# Shaping a minibinder for a Sphingomonas GAF domain

How can a small protein cover a helical surface where greasy side chains lie next to charged ones? Shielding nonpolar atoms from water is generally rewarding, but burying a charge without a partner is costly. That is the problem posed by this site on a GAF domain-containing protein from Sphingomonas.

The target sequence: MSPSVETVRQRAVDRSGVLGGRGSGDLQRIVERAAKIFQTPLAAISIIDHQRQWFAAGVGLGGSETPRSVSFCAHAIHRPGEPLVVEDARQDPRFSNNPLVTSDPGVRFYAGVPLVDRMGYALGALCVVDMTPRERPENLIELTMLGHEAEGALRR

The starting minibinder, 66 residues long: RRRIEVDKDVLKHLSDEERRRVYSRLRRYKKLFERAGLSREERIFIVLSVLFGVEKEDGKYYIYPN

Predicted structure:
């Protein structure tokens, strides 16, 4: 009867144009800036598209997508307006058994901000990732700002 | 590469376009900065970092616009 929350969210992804390349050059520039500011080996703008995490932009990634089931960003999209920060993924029950943590690449630190459309639907997240644990960064305001820049690039 | 030191006069050394981009972000993120309790100098530094990237060299900070 009523569409599920996920069905409505997926329609927002489809309407965004991101899967067709909207904003792509700006998104890559933003991700590269995030990796530089946070000095992380990995950074991404990920889109949660059906049952996959698709990378609209990235630094240090081995491929263009993963299953949604291993995505940290799939958790971030449930908390619009707040960063998701994981200081050591081995100590977090949401992620301690995640293959990206227990095997290659050995994720430890994650910080991500959800990216929302004009209606407030979360499309994915901008994130930085490290294989070494980190305390919560003092410079999360920059990640929030870069997330807003990415949202702006998608709204053109 | 064109290099500009990030000091109290950094905005004077930007092109008109670069300066407009900085002011645009200072206005756009005003409430975010206010909630974080940031000084104007801190806000400018953060905006420069987001827009251009900031490099630390010999104890000083620089931007390389473009």
């Amino acid at each position: 009867m009523s569409p599920s929350v996920e069905t409505v969210r997926q329609r927002a992804v489809d309407r965004s144009g991101v899967l067709g390349g909207r904003g792509s050059g700006d998104l890559q520039r933003i991700v590269e800036r995030a990796a530089k500011i946070f000095q992380t080996p990995l950074a991404a703008i990920s889109i949660i598209d059906h049952q996959r995490q698709w990378f609209a932009a990235g630094v240090g990634l081995g491929g263009s997508e993963t299953p949604r089931s291993v995505s940290f960003c799939a958790h971030a999209i449930h908390r619009p307006g707040e960063p998701l920060v994981v200081e050591d993924a081995r100590q977090d029950p949401r992620f301690s058994n995640n293959p990206l943590v227990t095997s290659d690449p050995g994720v430890r630190f994650y910080a991500g901000v959800p990216l929302v459309d004009r209606m407030g639907y979360a499309l994915g997240a901008l994130c930085v990732v490290d294989m070494t644990p980190r305390e919560r960064p003092e410079n999360l305001i920059e990640l929030t700002m870069l997330g807003h820049e990415a949202e702006g690039a998608l709204r053109r | 590469r064109r290099r500009i030191e990030v000091d109290k006069d950094v905005l004077k050394h930007l092109s008109d376009e670069e300066r407009r981009r900085v002011y645009s972000r200072l206005r756009r993120y005003k409430k975010l900065f206010e909630r974080a309790g940031l000084s104007r100098e801190e806000r400018i530094f953060i905006v420069l970092s987001v827009l251009f990237g900031v490099e630390k060299e010999d104890g000083k900070y620089y931007i390389y616009p473009n």

Every structure and effect described here comes from computer prediction, not measurement. Each mutant is made from, and compared with, the working design, meaning the best one so far.

## Y29R + S49A

Q: What happens with Y29R in the binder's first helix and S49A in its second?

A: The mutant ranks far lower. Tyr29 normally rests against target Met145 and His148 and hydrogen-bonds to Glu149, while Ser49 only grazes target Arg33 and Ile37. With both replaced, no reliable complex emerges. Losing the aromatic ring is the likelier cause, though the changes are not separated.

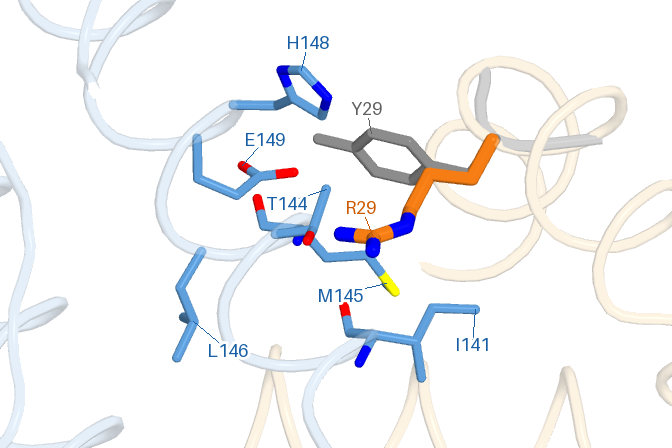
Y29R laid onto the earlier pose, with the old side chain gray, the new one orange, and target residues including Met145, His148 and Glu149 blue. Dashes in these pictures mark polar contacts in a single prediction; the text follows the consensus of the predictions, so the two can differ.

## F52Y + E55K

Q: How does F52Y in the second helix fare alongside E55K in the following strand?

A: The pair is strongly disfavored by the calculation. Beforehand, the Phe52 backbone hydrogen-bonds to target Arg33, and Glu55 forms a salt bridge with target Lys36. The mutant cannot be placed with certainty, perhaps because one lysine would now face another.

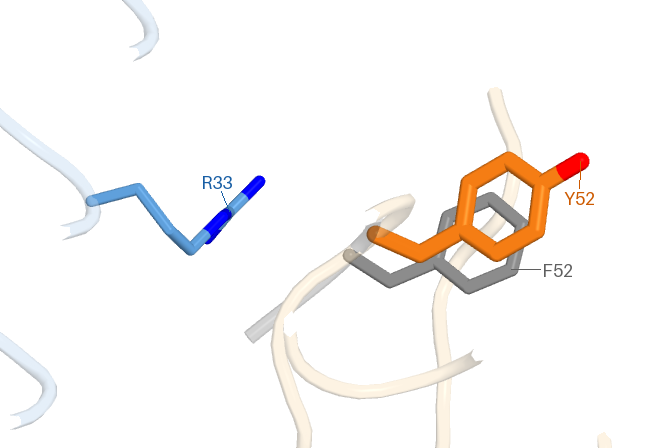
F52Y beside target Arg33.

## F52Y

Q: What does F52Y do alone?

A: It scores above the working design and is carried forward. Tyr52 keeps the hydrogen bond to target Arg33, but that bond uses the backbone, so the contacts do not explain the gain. The result points to E55K as the trouble in the previous pair.

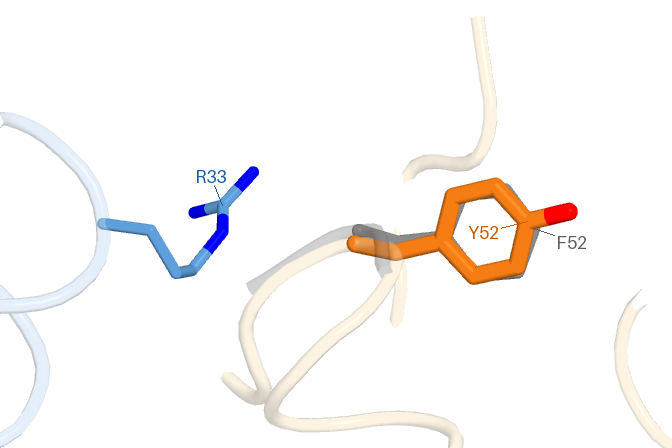
The single change F52Y, with target Arg33.

## V47I + S49H

Q: What comes of V47I + S49H, both in the second helix?

A: The ranking is about the same, and neither change is kept. Ile47 brushes target Met145 as lightly as valine does. His49 preserves the hydrogen bond that Ser49 now makes to target Glu142 and adds packing against Ile37, with no net benefit for the pair.

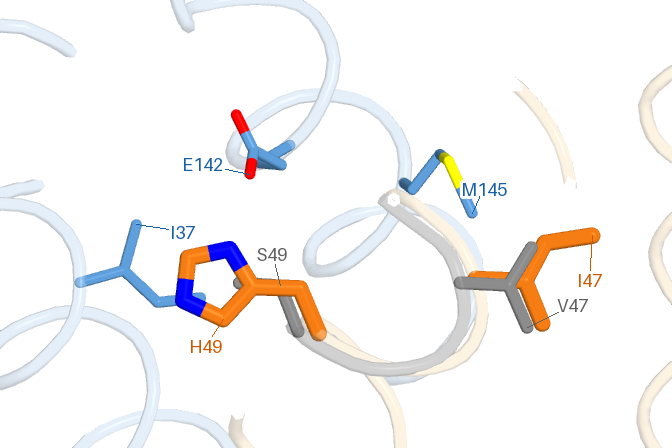
S49H and V47I, with target Ile37, Glu142 and Met145.

## E55A

Q: What if E55A puts a small, neutral side chain in the strand?

A: The predicted effect is large and negative. The salt bridge from Glu55 to target Lys36 disappears, and Ala55 finds no lasting contact. Alanine brings no repulsion, so the charge pair itself appears valuable in this working design.

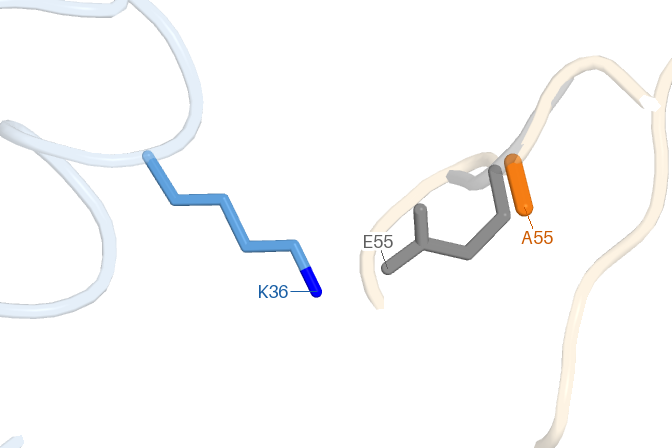
E55A and target Lys36.

## L51M

Q: How does L51M, in the second helix, compare?

A: It ranks lower. Leu51 hardly reaches target Arg33, whereas Met51 makes a backbone hydrogen bond to it. The contacts leave the decline unexplained, a reminder that an added bond need not improve a design.

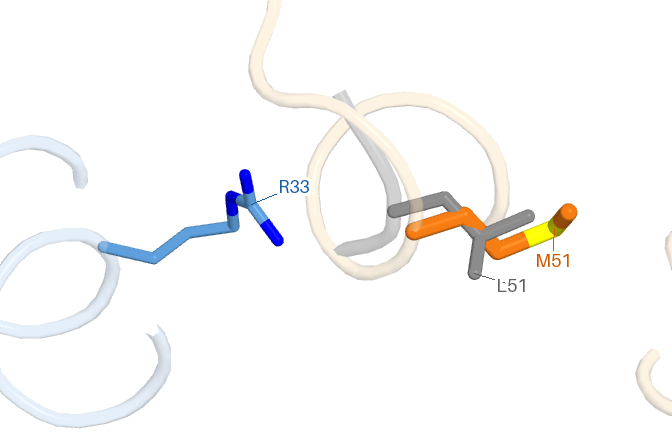
L51M next to target Arg33.

## R25K

Q: What follows when R25K swaps one positive residue for another in the first helix?

A: The mutant scores below the working design. Arg25 forms a salt bridge with target Glu149, but with lysine the binder sits differently and Lys25 lies against target Ile141. Arginine's flat guanidinium group may hold the carboxylate in a geometry that charge alone cannot reproduce.

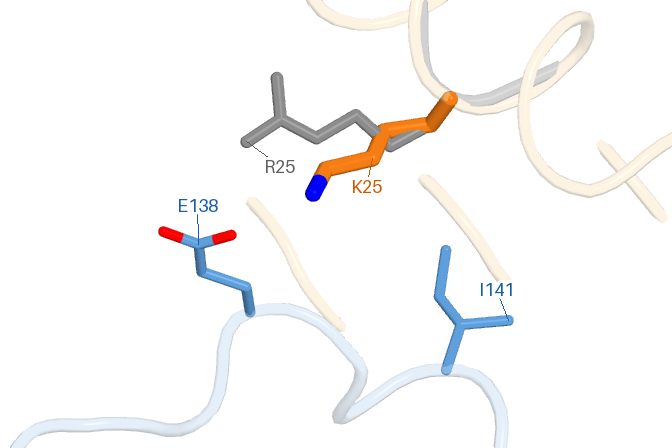
R25K with target Glu138 and Ile141, the old binder laid onto the new pose.

## V47F

Q: What is the effect of V47F in the second helix?

A: The calculation strongly disfavors it. Val47 just skims target Met145, and with phenylalanine the binder has no dependable placement. A rigid ring may be too large here, crowding either the interface or the binder's own core.

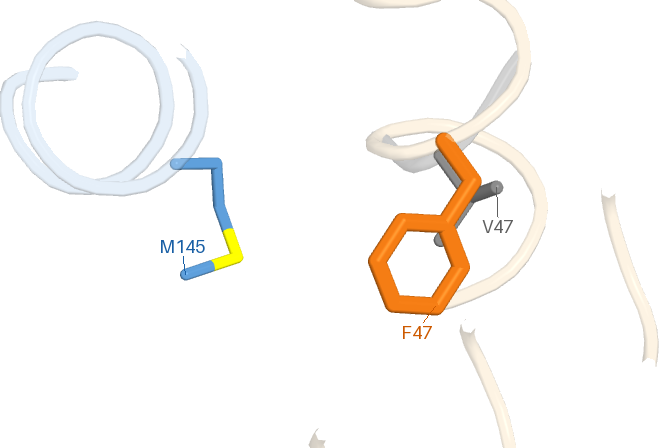
V47F near target Met145.

## R25H

Q: How does the first helix respond to R25H?

A: This mutant ranks far lower. The salt bridge from Arg25 to target Glu149 gives way to an uncertain arrangement. Histidine is shorter and mostly neutral, so it probably lacks both the reach and the charge, which would fit its faring worse than lysine.

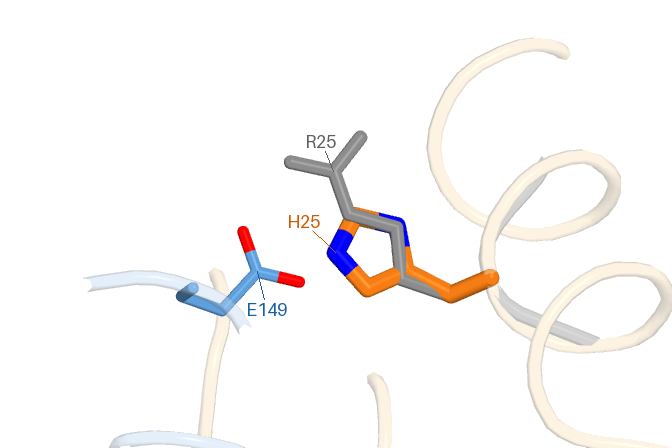
R25H laid onto the earlier pose, with target Glu149.

## E41R + S49N

Q: What do E41R and S49N do together in the second helix?

A: The predicted effect is roughly neutral, so the working design stands. Binder position 41 makes no persistent target contact with either charge. Asn49 exchanges serine's hydrogen bond to target Glu142 for packing against Ile37, possibly an even trade.

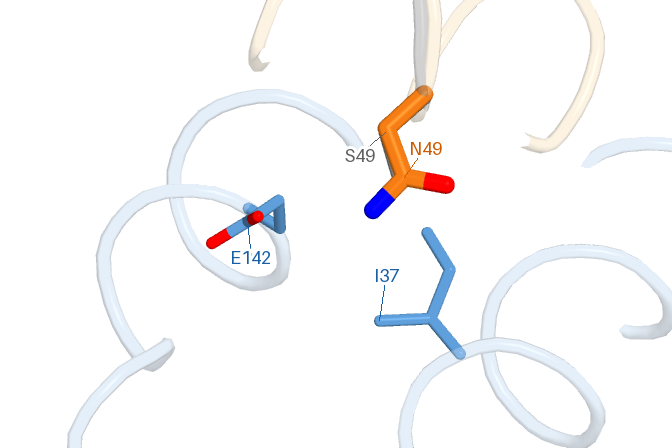
S49N with target Ile37 and Glu142.

## Y29L

Q: What happens when Y29L makes this first-helix position aliphatic?

A: It scores far below the working design. Tyr29 lies against target Met145 and His148 while hydrogen-bonding to Glu149 and the Met145 backbone. Leucine yields no trustworthy complex. Greasiness alone seems insufficient where tyrosine supplies both a flat ring and a hydroxyl.

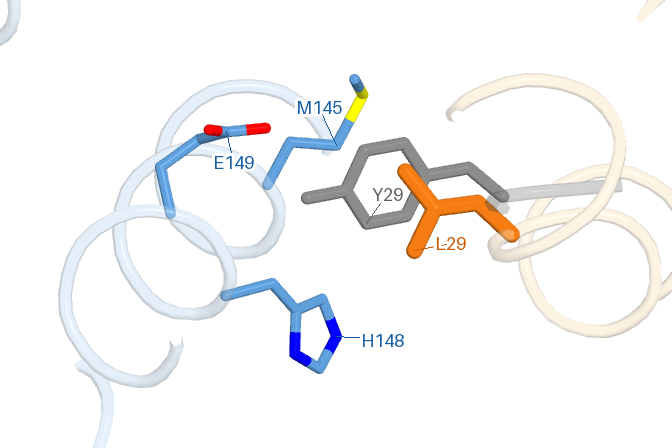
Y29L with target Met145, His148 and Glu149.

## Y29H + L32F + E55K

Q: Where do Y29H and L32F in the first helix, plus E55K in the strand, leave the design?

A: It ranks much lower. The original residues supply Tyr29's packing and hydrogen bonds, Leu32's contact with target Ile141, and Glu55's bridge to target Lys36. The mutant has no clear position on the target. Earlier results cast suspicion on Y29H and E55K, and L32F cannot be judged separately.

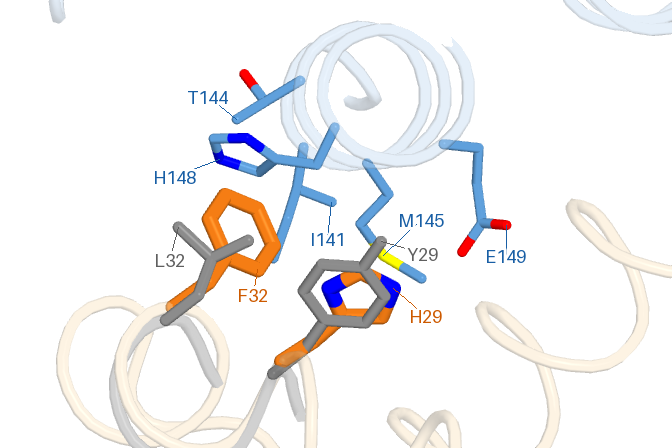
Y29H and L32F laid onto the earlier pose, with target Ile141, Thr144, Met145, His148 and Glu149.

## I46Y

Q: What does I46Y do in the second helix?

A: The predicted effect is strongly negative. Ile46 nestles against target Glu142 and Met145, while the tyrosine mutant settles into no convincing complex. Its long aromatic side chain may not fit between the helices of binder and target.

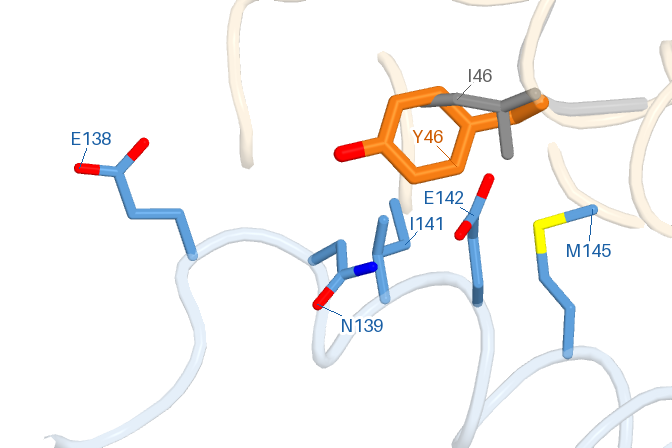
I46Y laid onto the earlier pose, near target residues including Ile141, Glu142 and Met145.

## I46V + V47I

Q: What if I46V + V47I exchanges these second-helix neighbors?

A: The exchange is favored by the calculation, and both changes are kept. Val46 meets target Ile141 and Met145, where isoleucine meets Glu142 and Met145, and Ile47 turns a glancing contact with target Met145 into real packing. A closer fit around that methionine may be the reason. The gain comes even though Glu55 loses its bridge to target Lys36.

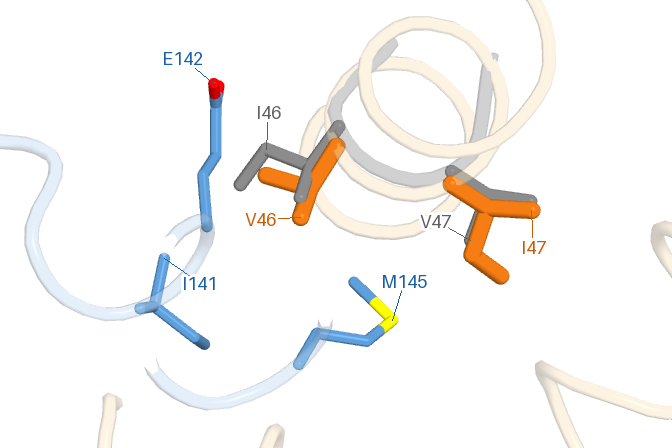
I46V and V47I, with target Ile141, Glu142 and Met145.

## A36L

Q: How does A36L, late in the first helix, turn out?

A: It scores far below the working design. Leu36 presses on target Ile141, which alanine scarcely reaches, but Leu32 loses target Thr144 and Ile47 loses target Met145. The extra bulk may wedge other parts of the interface apart.

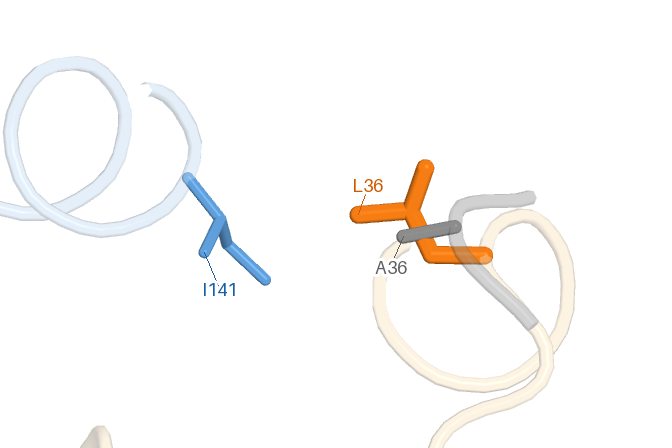
A36L beside target Ile141.

## L38K

Q: What results from L38K, in the loop between the binder's helices?

A: The mutant ranks higher and becomes the working design. Both side chains only graze target Ile141, so the effect seems indirect. Binder Arg28 gains packing on target His148, Tyr29 shifts a hydrogen bond from target Glu149 to His148, and the Leu51 backbone bonds to target Arg33. Meanwhile Leu32 leaves target Thr144 and Val46 leaves target Ile141. Lysine may suit a loop near water, though the contacts offer no clear cause.

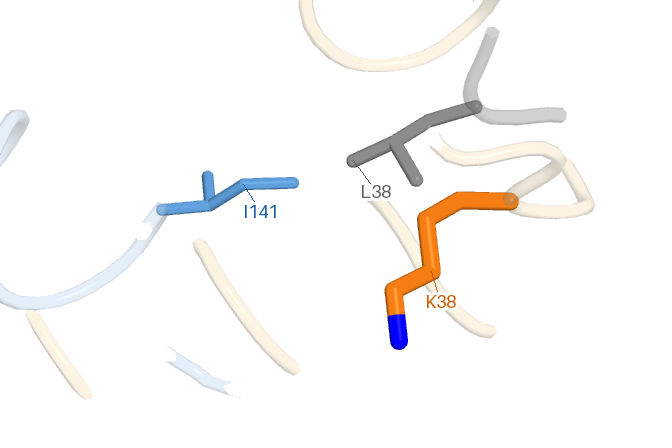
L38K beside target Ile141.

## F33V + K38F

Q: What about F33V in the first helix with K38F in the loop?

A: The combination is heavily disfavored by the calculation. Phe33 covers target Ile141 and Met145, which Val33 hardly reaches, although Phe38 now leans on Ile141. Tyr29 switches its bond from target His148 back to Glu149, Leu32 gains target Met145, and Ser49 bonds to target Glu142. Val46 and Ile47 lose their packing on target Glu142 and Met145, respectively. A ring in the loop apparently cannot replace one at the center, but neither change is tested alone.

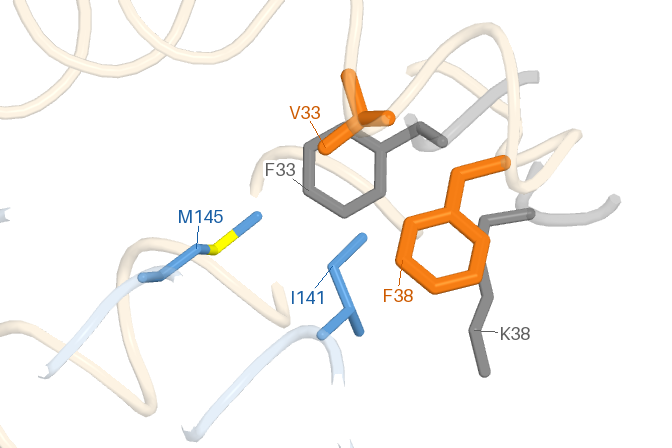
F33V and K38F, with target Ile141 and Met145.

## D9N + V46H + S49H

Q: How does D9N in an early loop fare with V46H and S49H in the second helix?

A: The predicted effect is positive, and all three are carried forward. Binder position 9 has no stable target contact before or after. His46 retains valine's packing on target Glu142 and Met145, adds Ile141, and hydrogen-bonds to Glu142. His49 replaces serine's faint contacts with packing on target Ile37 and Glu142, and it too bonds to Glu142.

Elsewhere, Tyr29 bonds to target Glu149 and the Met145 backbone instead of His148, and Leu32 regains target Thr144. Arg28's packing on target His148 and Leu51's bond to target Arg33 are lost. The histidines plausibly cover nonpolar surface while satisfying the glutamate, but no single change can take the credit, and S49H earlier belongs to a neutral pair.

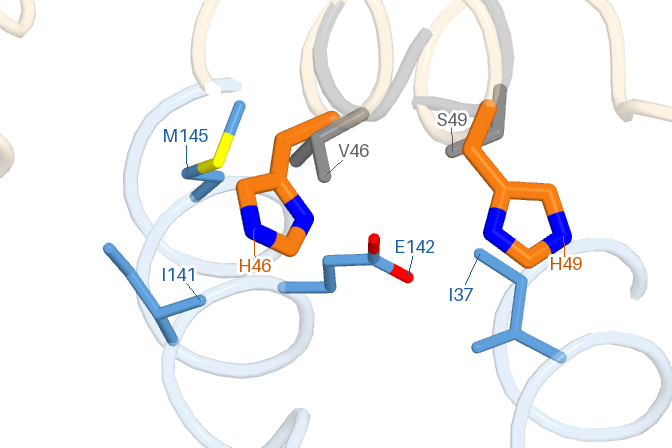
V46H and S49H, with target Ile37, Ile141, Glu142 and Met145.

## D9N + L38K + I46H + V47I + S49H + F52Y

The best design overall carries these changes and ranks far higher than the start, with a confidently predicted interface.

Its sequence: RRRIEVDKNVLKHLSDEERRRVYSRLRRYKKLFERAGKSREERIFHILHVLYGVEKEDGKYYIYPN

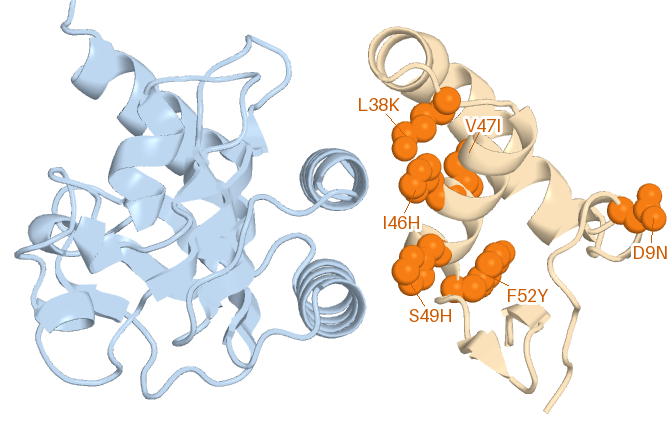
The whole final complex, with the target pale blue, the binder pale orange, and side chains that differ from the start as orange spheres.

## What does this target want from a binder?

The predictions favor a nonpolar center over target Ile141 and Met145, supplied by binder Leu32, Phe33 and Val50, with polar partners for the neighboring glutamates. For target Glu149, they favor arginine at binder position 25 and tyrosine at 29, whose ring also covers target Met145 and His148. Binder Arg28 adds its own salt bridge to that glutamate in the final model. Around target Glu142, the best design uses histidines at binder positions 46 and 49, which both pack and hydrogen-bond.

At the binder's margins, the calculation prefers Lys38, Leu51 and Tyr52, and it accepts Ile47. Glu55 is prudent to keep, since removing it is costly earlier on, although its bridge to target Lys36 is absent from the final model.

The predictions argue against replacing binder Arg25 or Tyr29, against pairing F33V with K38F, and against the bulk of leucine at 36, tyrosine at 46 or phenylalanine at 47. A new contact is best judged together with what the rest of the interface gives up for it.